Nanobody edits against LSM5

The target is the Sm-like protein LSM5: MANNPSQLLPSELIDRCIGSKIWVIMKGDKELVGILKGFDVYVNMVLEDVTEYEITAEGRRVTKLDQILLNGNNIAILVPGGSPEDGE

The starting nanobody, numbered sequentially like the target: QVQLQESGGGLVQAGGSLRLSCTVSGRTVSDNNFGWFRQAAGKGREFVAAMDGSGGRTYHTDSVKGRFTISKDSAKNTMYLQMNSLKPEDTAVYYCAHLFNPDPNGPFLIAVNWGQGTQVTVSS

Co-folded model of the target and the binder:
């Protein structure tokens, strides 16, 4: 199993993102962009320099956070690289 | 090696419809997950919709829910985005993406490959 060159382990894909910006699409109405610092075997992730995007009744809310621990079960799609709106 | 090619974009009046296609090579649409994203001029990319290969789960962003439908045709190895009731704010380059499932029982998908995009312009 470990020697099958046609398969990528999940940790190998996520390892490539350490130190880089990722875009996280949550199962709710929230999205995050931040720098991936690390993750555990359950794919709980530590992100830094995080921007959170949420649509509320008062309009779109953008929140800056220094560091968060993200539960992998709350993620729907992980997108390596930056987005949504750069510089905002 | 997955290759994705979008088509079907164009100019359409507000209230109109378009169907985008994403032709896939190197992998089958029935065994893989795909999604649609878009990017308006001067903005970052936005998630639109996704479908897993089993057809059991679909995700749509709220702004397109009820108006856009993601589907597939395994015989043509093609994914589709049917866009109805189009609005000027839907104007963007639309991208197809391969969403890798690292663990069949796991919580999420990872975007690993992108198409080149197709322009959709909605005039008022």
């Amino acid at each position: 199993m470990a020697n099958n060159p046609s398969q990528l382990l999940p940790s190998e894909l996520i390892d490539r993102c350490i130190g880089s910006k990722i875009w996280v699409i949550m199962k709710g109405d929230k999205e995050l962009v931040g720098i991936l610092k690390g993750f555990d075997v359950y794919v709980n992730m530590v992100l830094e320099d995080v921007t959170e995007y949420e649509i509320t009744a008062e309009g779109r809310r953008v929140t800056k956070l220094d560091q968060i621990l993200l539960n992998g079960n709350n993620i729907a799609i992980l997108v390596p690289g930056g987005s949504p709106e750069d510089g905002e | 090696q997955v290759q994705l090619q979008e088509s079907g974009g164009g100019l359409v009046q507000a209230g109109g419809s378009l169907r985008l296609s994403c032709t896939v090579s190197g992998r089958t649409v029935s065994d893989n997950n795909f999604g649609w994203f878009r990017q308006a001029a001067g903005k970052g990319r936005e998630f639109v919709a996704a479908m897993d290969g089993s057809g059991g789960r679909t995700y749509h962003t709220d702004s397109v829910k009820g108006r856009f439908t993601i589907s597939k045709d395994s015989a043509k190895n093609t994914m589709y985005l049917q866009m109805n009731s189009l609005k000027p704010e839907d104007t963007a380059v639309y991208y197809c993406a391969h969403l890798f499932n690292p663990d069949p029982n796991g919580p999420f998908l990872i975007a690993v490959n992108w198409g080149q995009g197709t322009q959709v312009t909605v005039s008022s």

All structures here were predicted, and the binding outcomes were computed from their interfaces rather than measured.

1. The first variant carried G106P, in CDR3, where the glycine had no consistent contact with the target. The modelled interaction got stronger, and this variant became the reference. P106 rested against target V43 and G72, although its binder neighbor P107 let go of G72. Proline supplies a small nonpolar ring and restricts the backbone, so it probably both covered a hydrophobic spot and steadied the loop.

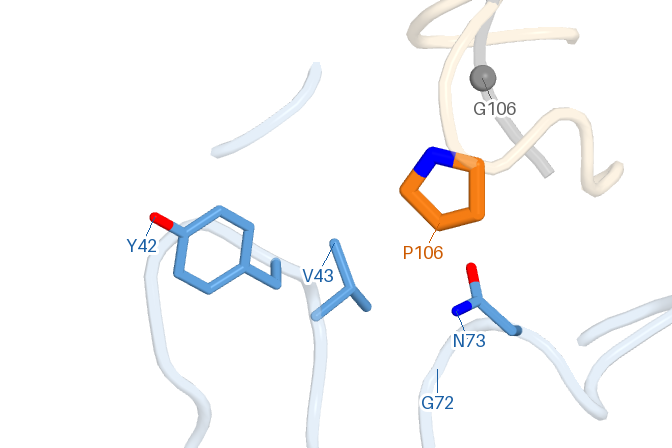
G106P near target Y42, V43, G72 and N73, with the old side chain gray, the new one orange and the target's residues blue. Each close-up shows one of several predicted models, with close polar atoms joined by dashes; the text goes by what most predictions agree on, which may be fewer bonds.

2. Two CDR3 edits came next, F100Y and P104D. F100 lay against target P10 and L13, while P104 had no regular partner. The calculation favored the pair, and both edits were carried into the reference. Y100 kept the phenylalanine's contacts, D104 stayed clear of the target, and binder P106 and P107 picked up target I14 and G72/N73, respectively. A subtle resettling of the loop may have helped, but neither edit could be credited alone.

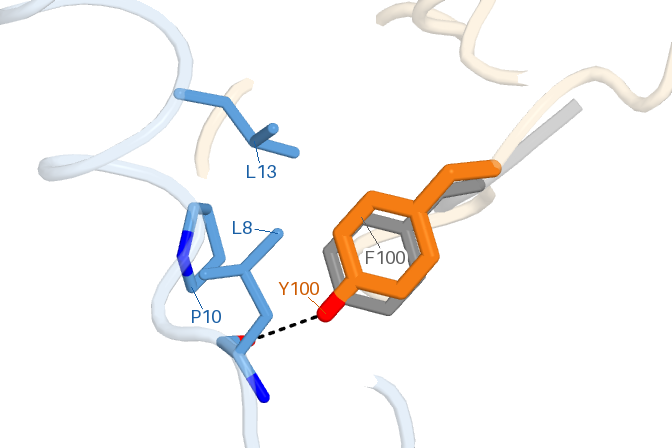
F100Y beside target L8, P10 and L13.

3. R57I in CDR2 was combined with I110L in CDR3. R57 had no lasting contact, and I110 touched target L13 and P80. The modelled interaction got weaker. I57 remained uninvolved, and L110 added target L78, but binder P106 moved from target I14 and V43 toward Y42, G72 and N73. Leucine branches farther from the backbone than isoleucine, which may have nudged the loop out of place.

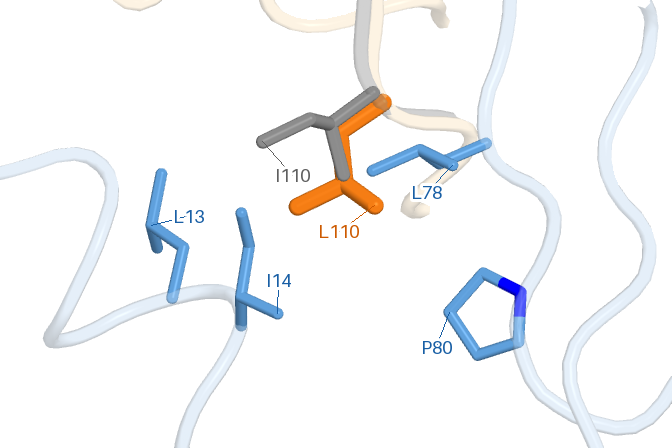
I110L among target L13, I14, L78 and P80.

4. L99I and F108S both altered CDR3. L99 touched target I77, and F108 sat among target I14, V43, G72, I75, A76 and L78. This variant was strongly disfavored by the calculation, which could not place the nanobody with confidence. Replacing a large, well-surrounded ring with a small polar group was the likelier cause, though the edit at 99 may have contributed.

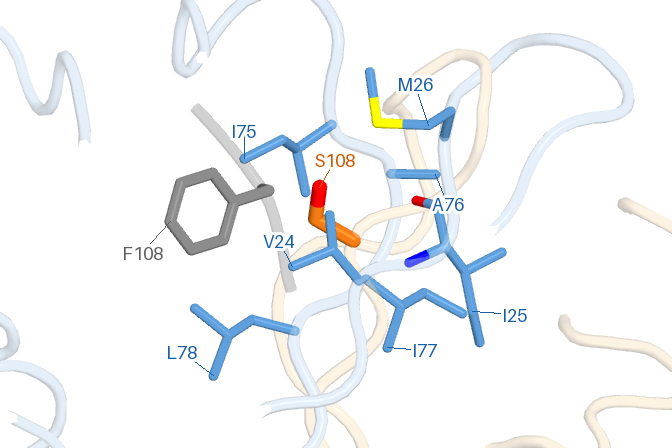
F108S laid onto the reference pose, near target I75, A76, I77 and L78.

5. This variant paired Y100Q with N105K. The tyrosine covered target P10 and L13, and the asparagine only grazed target P10, V41 and V43. The modelled interaction became much weaker. Q100 merely brushed L13, and K105 found no stable partner. A flexible amide is probably a poor substitute for a flat ring on this nonpolar patch, although the lysine's share was unknown.

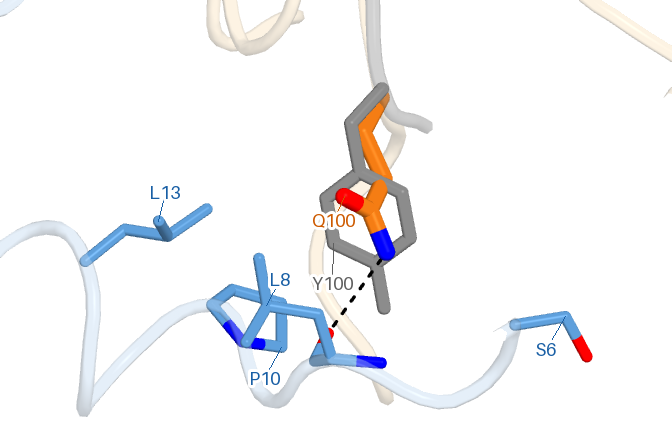
Y100Q with target S6, L8, P10 and L13.

6. G55E put a negative charge in CDR2, at a glycine with no sustained target contact. The modelled interaction was essentially unchanged, and the reference stayed. The glutamate also made no contact, so the charge was presumably too far from LSM5 to matter.

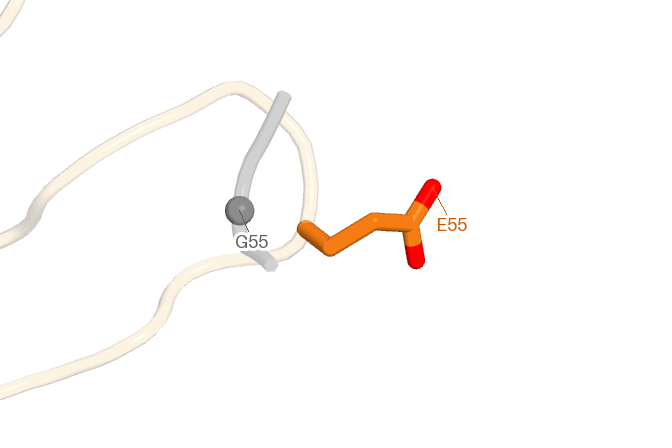
G55E, with no target residue close enough to be drawn.

7. P106R replaced the proline lying on target I14 and V43. The calculation disfavored it. Arginine hydrogen-bonded to the backbone of target V41 and Y42 and leaned on Y42, but binder P107 lost target G72 and N73, and binder F108 lost G72. The new hydrogen bonds apparently did not make up for the proline's nonpolar fit and hold on the loop.

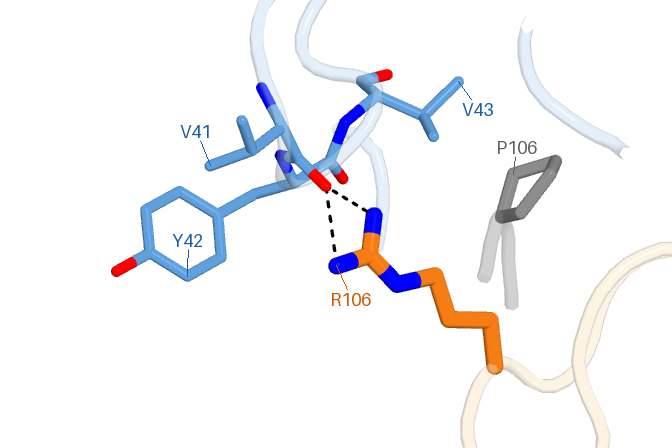
P106R near target V41, Y42 and V43, with the old binder laid onto the new pose.

8. P106G and P107S removed both adjacent prolines, the first touching target I14 and V43, the second target G72 and N73. A weaker modelled interaction resulted. G106 made no steady contact, S107 only skimmed target K27 and I75, and binder F108 lost target G72. This agreed with the first variant, and suggested that a more flexible loop settled less well here.

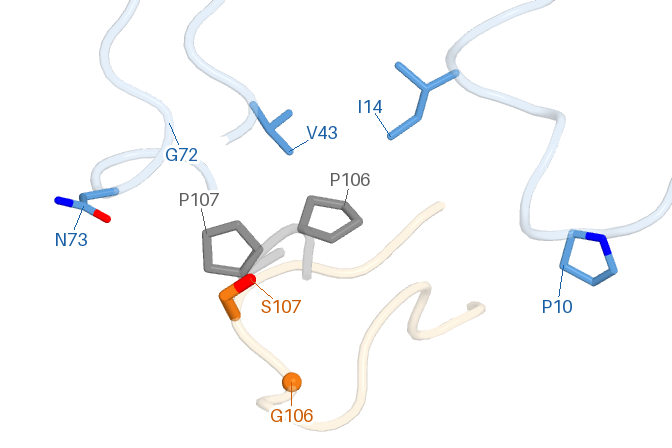
P106G and P107S with target P10, I14, V43, G72 and N73.

9. Y100G and L109G stripped two side chains from CDR3. Y100 lay on target P10 and L13, while L109 touched target I77 and formed backbone hydrogen bonds with target A76 and L78. The pair was disfavored by the calculation. G100 lost its contacts, G109 kept only the bond to L78, and binder P106 left target I14 and V43. Binder Y59 gained hydrogen bonds to the backbone of target M26 and G28, evidently too little compensation. Glycine can form backbone bonds, but its flexibility probably made the pairing harder to hold.

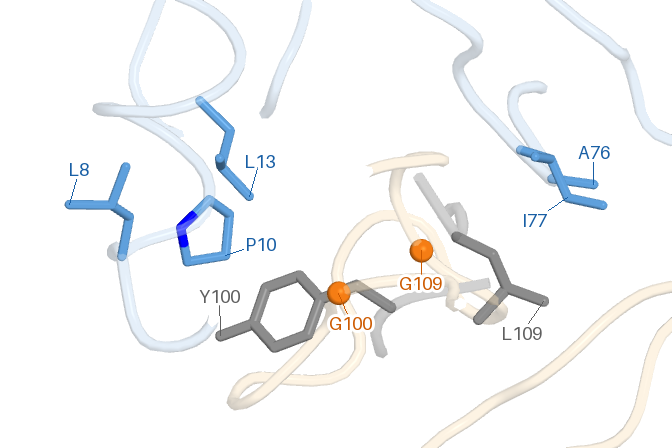
Y100G and L109G beside target L8, P10, L13, A76 and I77.

10. P106S was a single edit, again at the proline touching target I14 and V43. The modelled interaction weakened. Serine had no consistent contact, binder Y100 lost target P10, and binder P107 lost target N73, though binder F108 gained target M45. Small size alone was apparently not enough at 106, and the effects on other residues suggested that proline helped to position them.

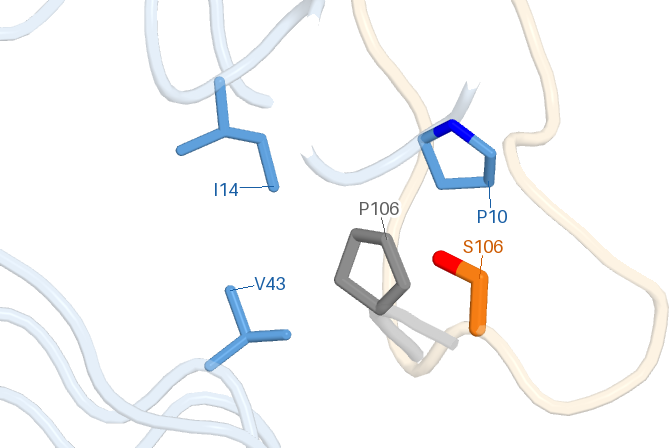
P106S facing target P10, I14 and V43.

11. R27L in CDR1 came with T58I in CDR2. R27 just brushed target S6, and T58 had no regular contact. The modelled interaction grew stronger, so both edits joined the reference. Neither new side chain touched the target steadily, and their contacts did not explain the gain. In this new reference, binder Y100 also hydrogen-bonded to the backbone of target L8.

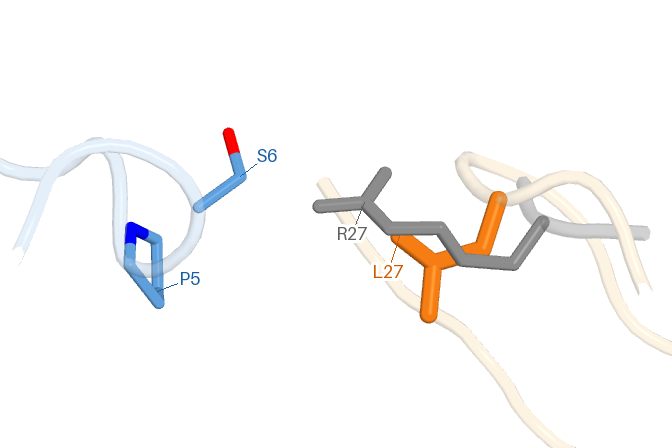
R27L near target P5 and S6.

12. Y100L was tried with I110M. Besides its bond to target L8, Y100 covered target P10 and L13, while I110 touched target P10, L13, I14 and P80. The calculation disfavored this variant by a wide margin. L100 only grazed L13, and M110 exchanged P10 for target L78. Binder P107 and F108 lost target N73 and G72, respectively. Both replacements were hydrophobic, so shape and the missing tyrosine hydroxyl probably mattered more than nonpolar character alone.

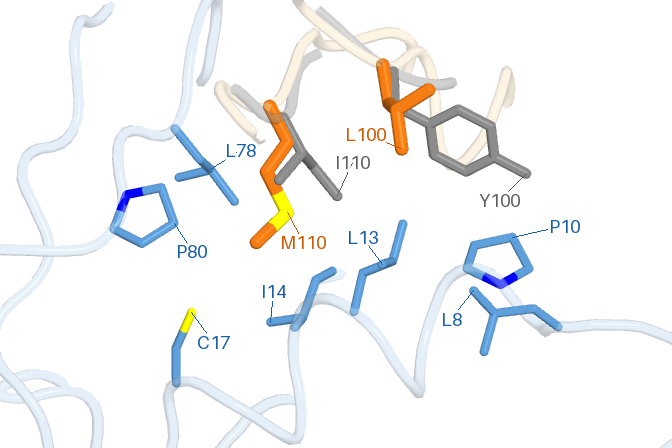
Y100L and I110M among target L8, P10, L13, I14, L78 and P80.

13. P106N and A111V followed. P106 now rested on target P10, I14 and V43, and A111 touched target V79 while pairing its backbone with target L78. The modelled interaction got far weaker. V111 preserved both of alanine's contacts, but N106 kept none of proline's, and binder L99, P107 and F108 lost target I77, N73 and G72, respectively. Losing the proline probably contributed, and the bulkier valine may have added crowding.

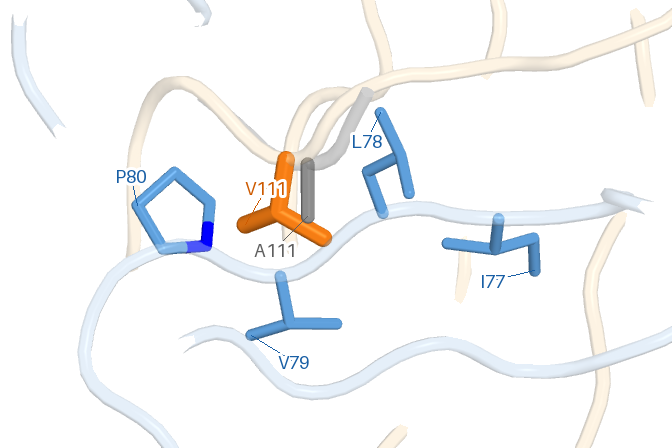
A111V against target I77, L78, V79 and P80.

14. Y59R in CDR2 was combined with P106A. Y59 had no persistent contact in the reference, whereas P106 touched target P10, I14 and V43. This combination was disfavored by the calculation. R59 hydrogen-bonded to the backbone of target M26 and G28, but A106 made no steady contact. A methyl group probably could not stand in for the proline ring. Whether R59 would help on its own remained open.

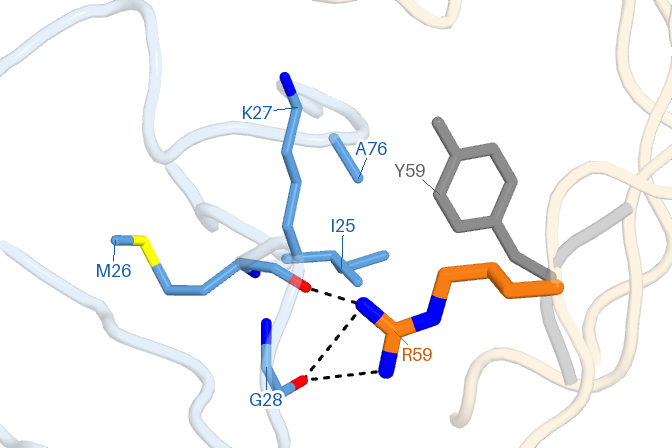
Y59R near target I25, M26, K27, G28 and A76.

15. P106Y and F108R put larger side chains into CDR3. P106 lay on target P10, I14 and V43, and F108 was surrounded by target I14, V43, M45, G72, I75, A76 and L78. The modelled interaction fell off sharply. Y106 found no stable contact. R108 hydrogen-bonded to the backbone of target Y42, but retained only V43, G72 and I75 of the ring's partners. A charged group likely suited this hydrophobic pocket poorly, on top of the cost of losing the proline.

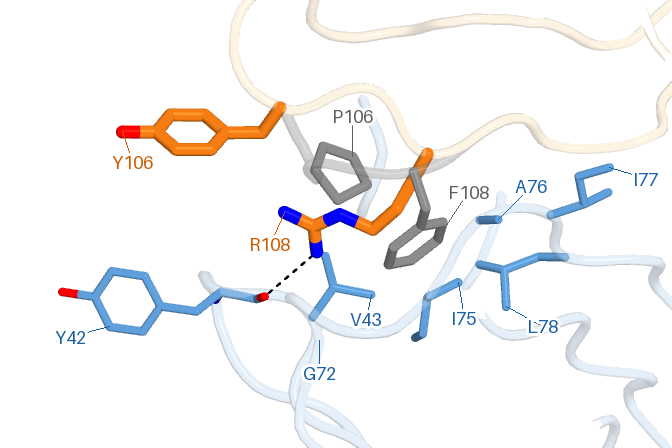
P106Y and F108R with target Y42, V43, G72, I75, A76 and L78.

16. Y100L returned, this time with P107F. Y100 engaged target L8, P10 and L13, and P107 touched target N73. The calculation strongly disfavored the variant and gave no reliable binding arrangement. With no contacts to inspect, one could only infer that losing the tyrosine, adding bulk at 107, or both had unsettled the loop.

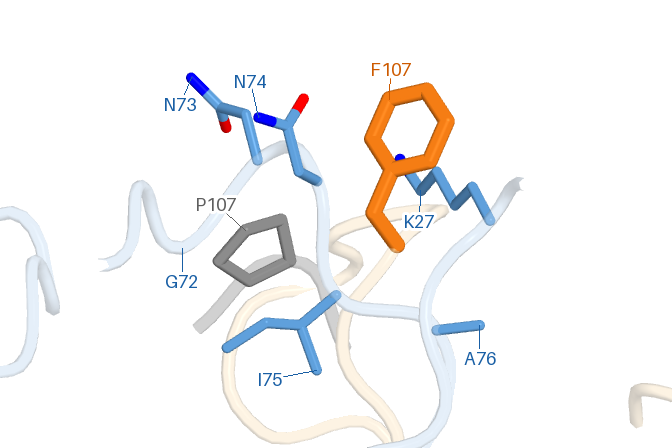
P107F laid onto the reference pose, near target K27, G72, N73, N74 and I75.

17. P106N was paired with I110L. Both original residues touched target P10 and I14, with P106 also on target V43 and I110 on target L13 and P80. The modelled interaction was much weaker. N106 only skimmed target Y42 and N73, while L110 gave up P10 and I14 and gained target L78. Binder P107 and F108 again lost target N73 and G72. The two original side chains seemed to cover one patch together, and the replacements left much of it bare.

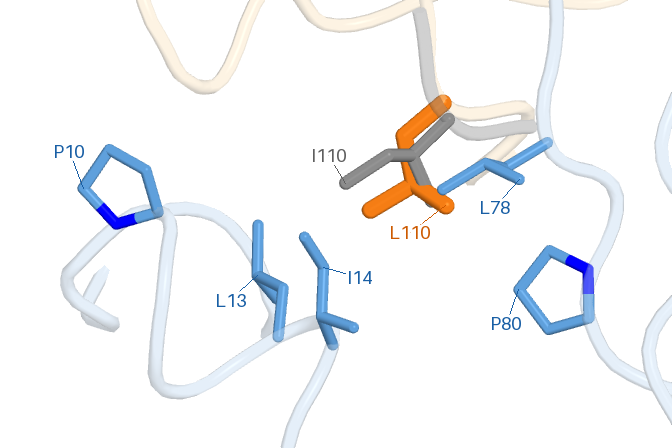
I110L among target P10, L13, I14, L78 and P80.

18. L99P and L109V changed two CDR3 leucines. L99 touched target I77, and the backbone of L109 paired with target A76 and L78. The variant was heavily disfavored by the calculation, and its placement on LSM5 was uncertain. Proline lacks a backbone NH and may have distorted the base of the loop. Valine usually suits strands, but its role could not be separated out.

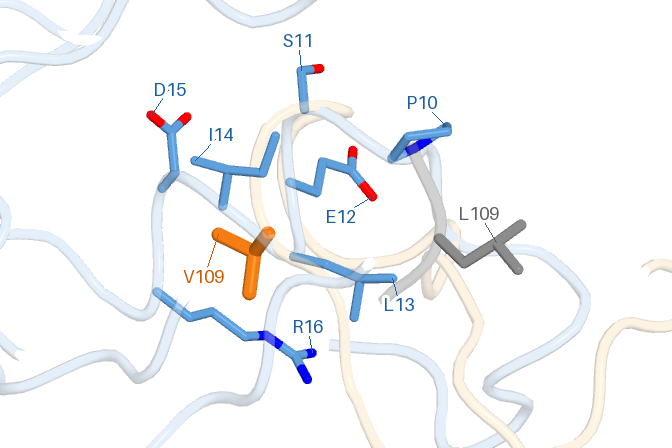
L109V laid onto the reference pose, with target residues P10 through R16 drawn.

19. Y100R was combined with A111F. Y100 contacted target L8, P10 and L13, while A111 touched target V79 and paired with the backbone of target L78. The modelled interaction got far weaker, with no dependable position for the nanobody. Arginine may have suited the nonpolar patch poorly, and phenylalanine may have been too bulky to let the backbones meet.

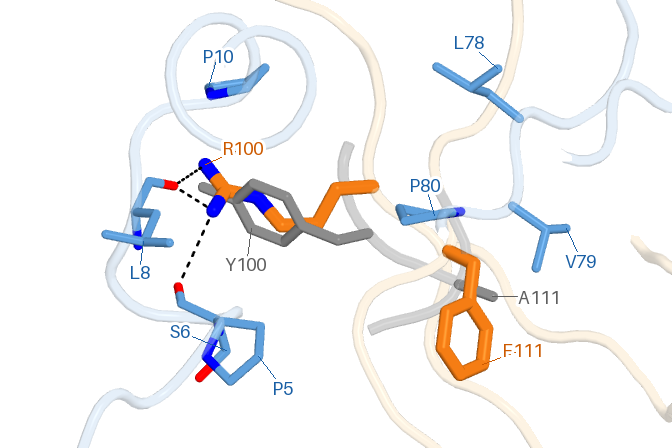
Y100R and A111F near target L8, P10, L78, V79 and P80.

The best design overall was variant 11, carrying R27L, T58I, F100Y, P104D and G106P. Its modelled interaction was much stronger than the starting design's, and its interface was predicted with confidence.

Its sequence: QVQLQESGGGLVQAGGSLRLSCTVSGLTVSDNNFGWFRQAAGKGREFVAAMDGSGGRIYHTDSVKGRFTISKDSAKNTMYLQMNSLKPEDTAVYYCAHLYNPDDNPPFLIAVNWGQGTQVTVSS

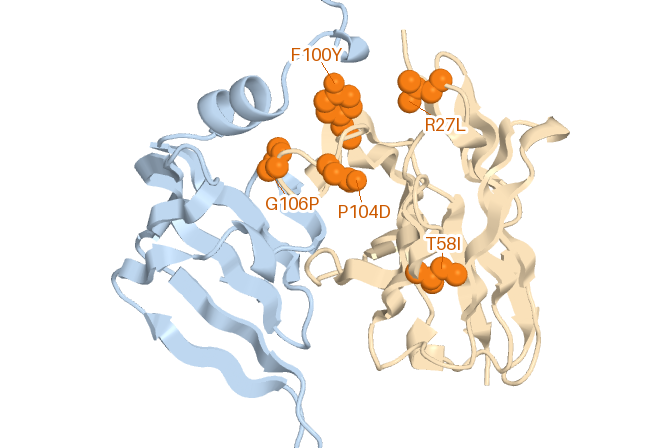
The final complex, with the target pale blue, the binder pale orange and side chains that differ from the start shown as orange spheres.

The predictions favor a binder that pairs with the edge of an LSM5 strand and covers the nonpolar surfaces on either side. Binder L109 and A111 supply the backbone hydrogen bonds to target A76 and L78. On one side, binder framework residues F37, R45, F47 and W114, together with L99, cover target W23, I25, I77 and V79. Those framework positions were never edited. On the other side, the preferred set is phenylalanine at binder 108 in the pocket around target V43, M45 and I75, isoleucine at 110 against target L13 and I14, and an aromatic ring at 100 over target P10 and L13. Tyrosine there can also reach the backbone of target L8.

The clearest preference is for proline at binder 106, since every variant replacing it was disfavored, even when new hydrogen bonds appeared. The other preferences rest on paired edits and are less certain. With that caveat, the predictions favor keeping the proline at 107 and a small residue at 111, and avoiding polar or charged replacements at 100 and 108, glycines that loosen CDR3, and even similar hydrophobic swaps at 110.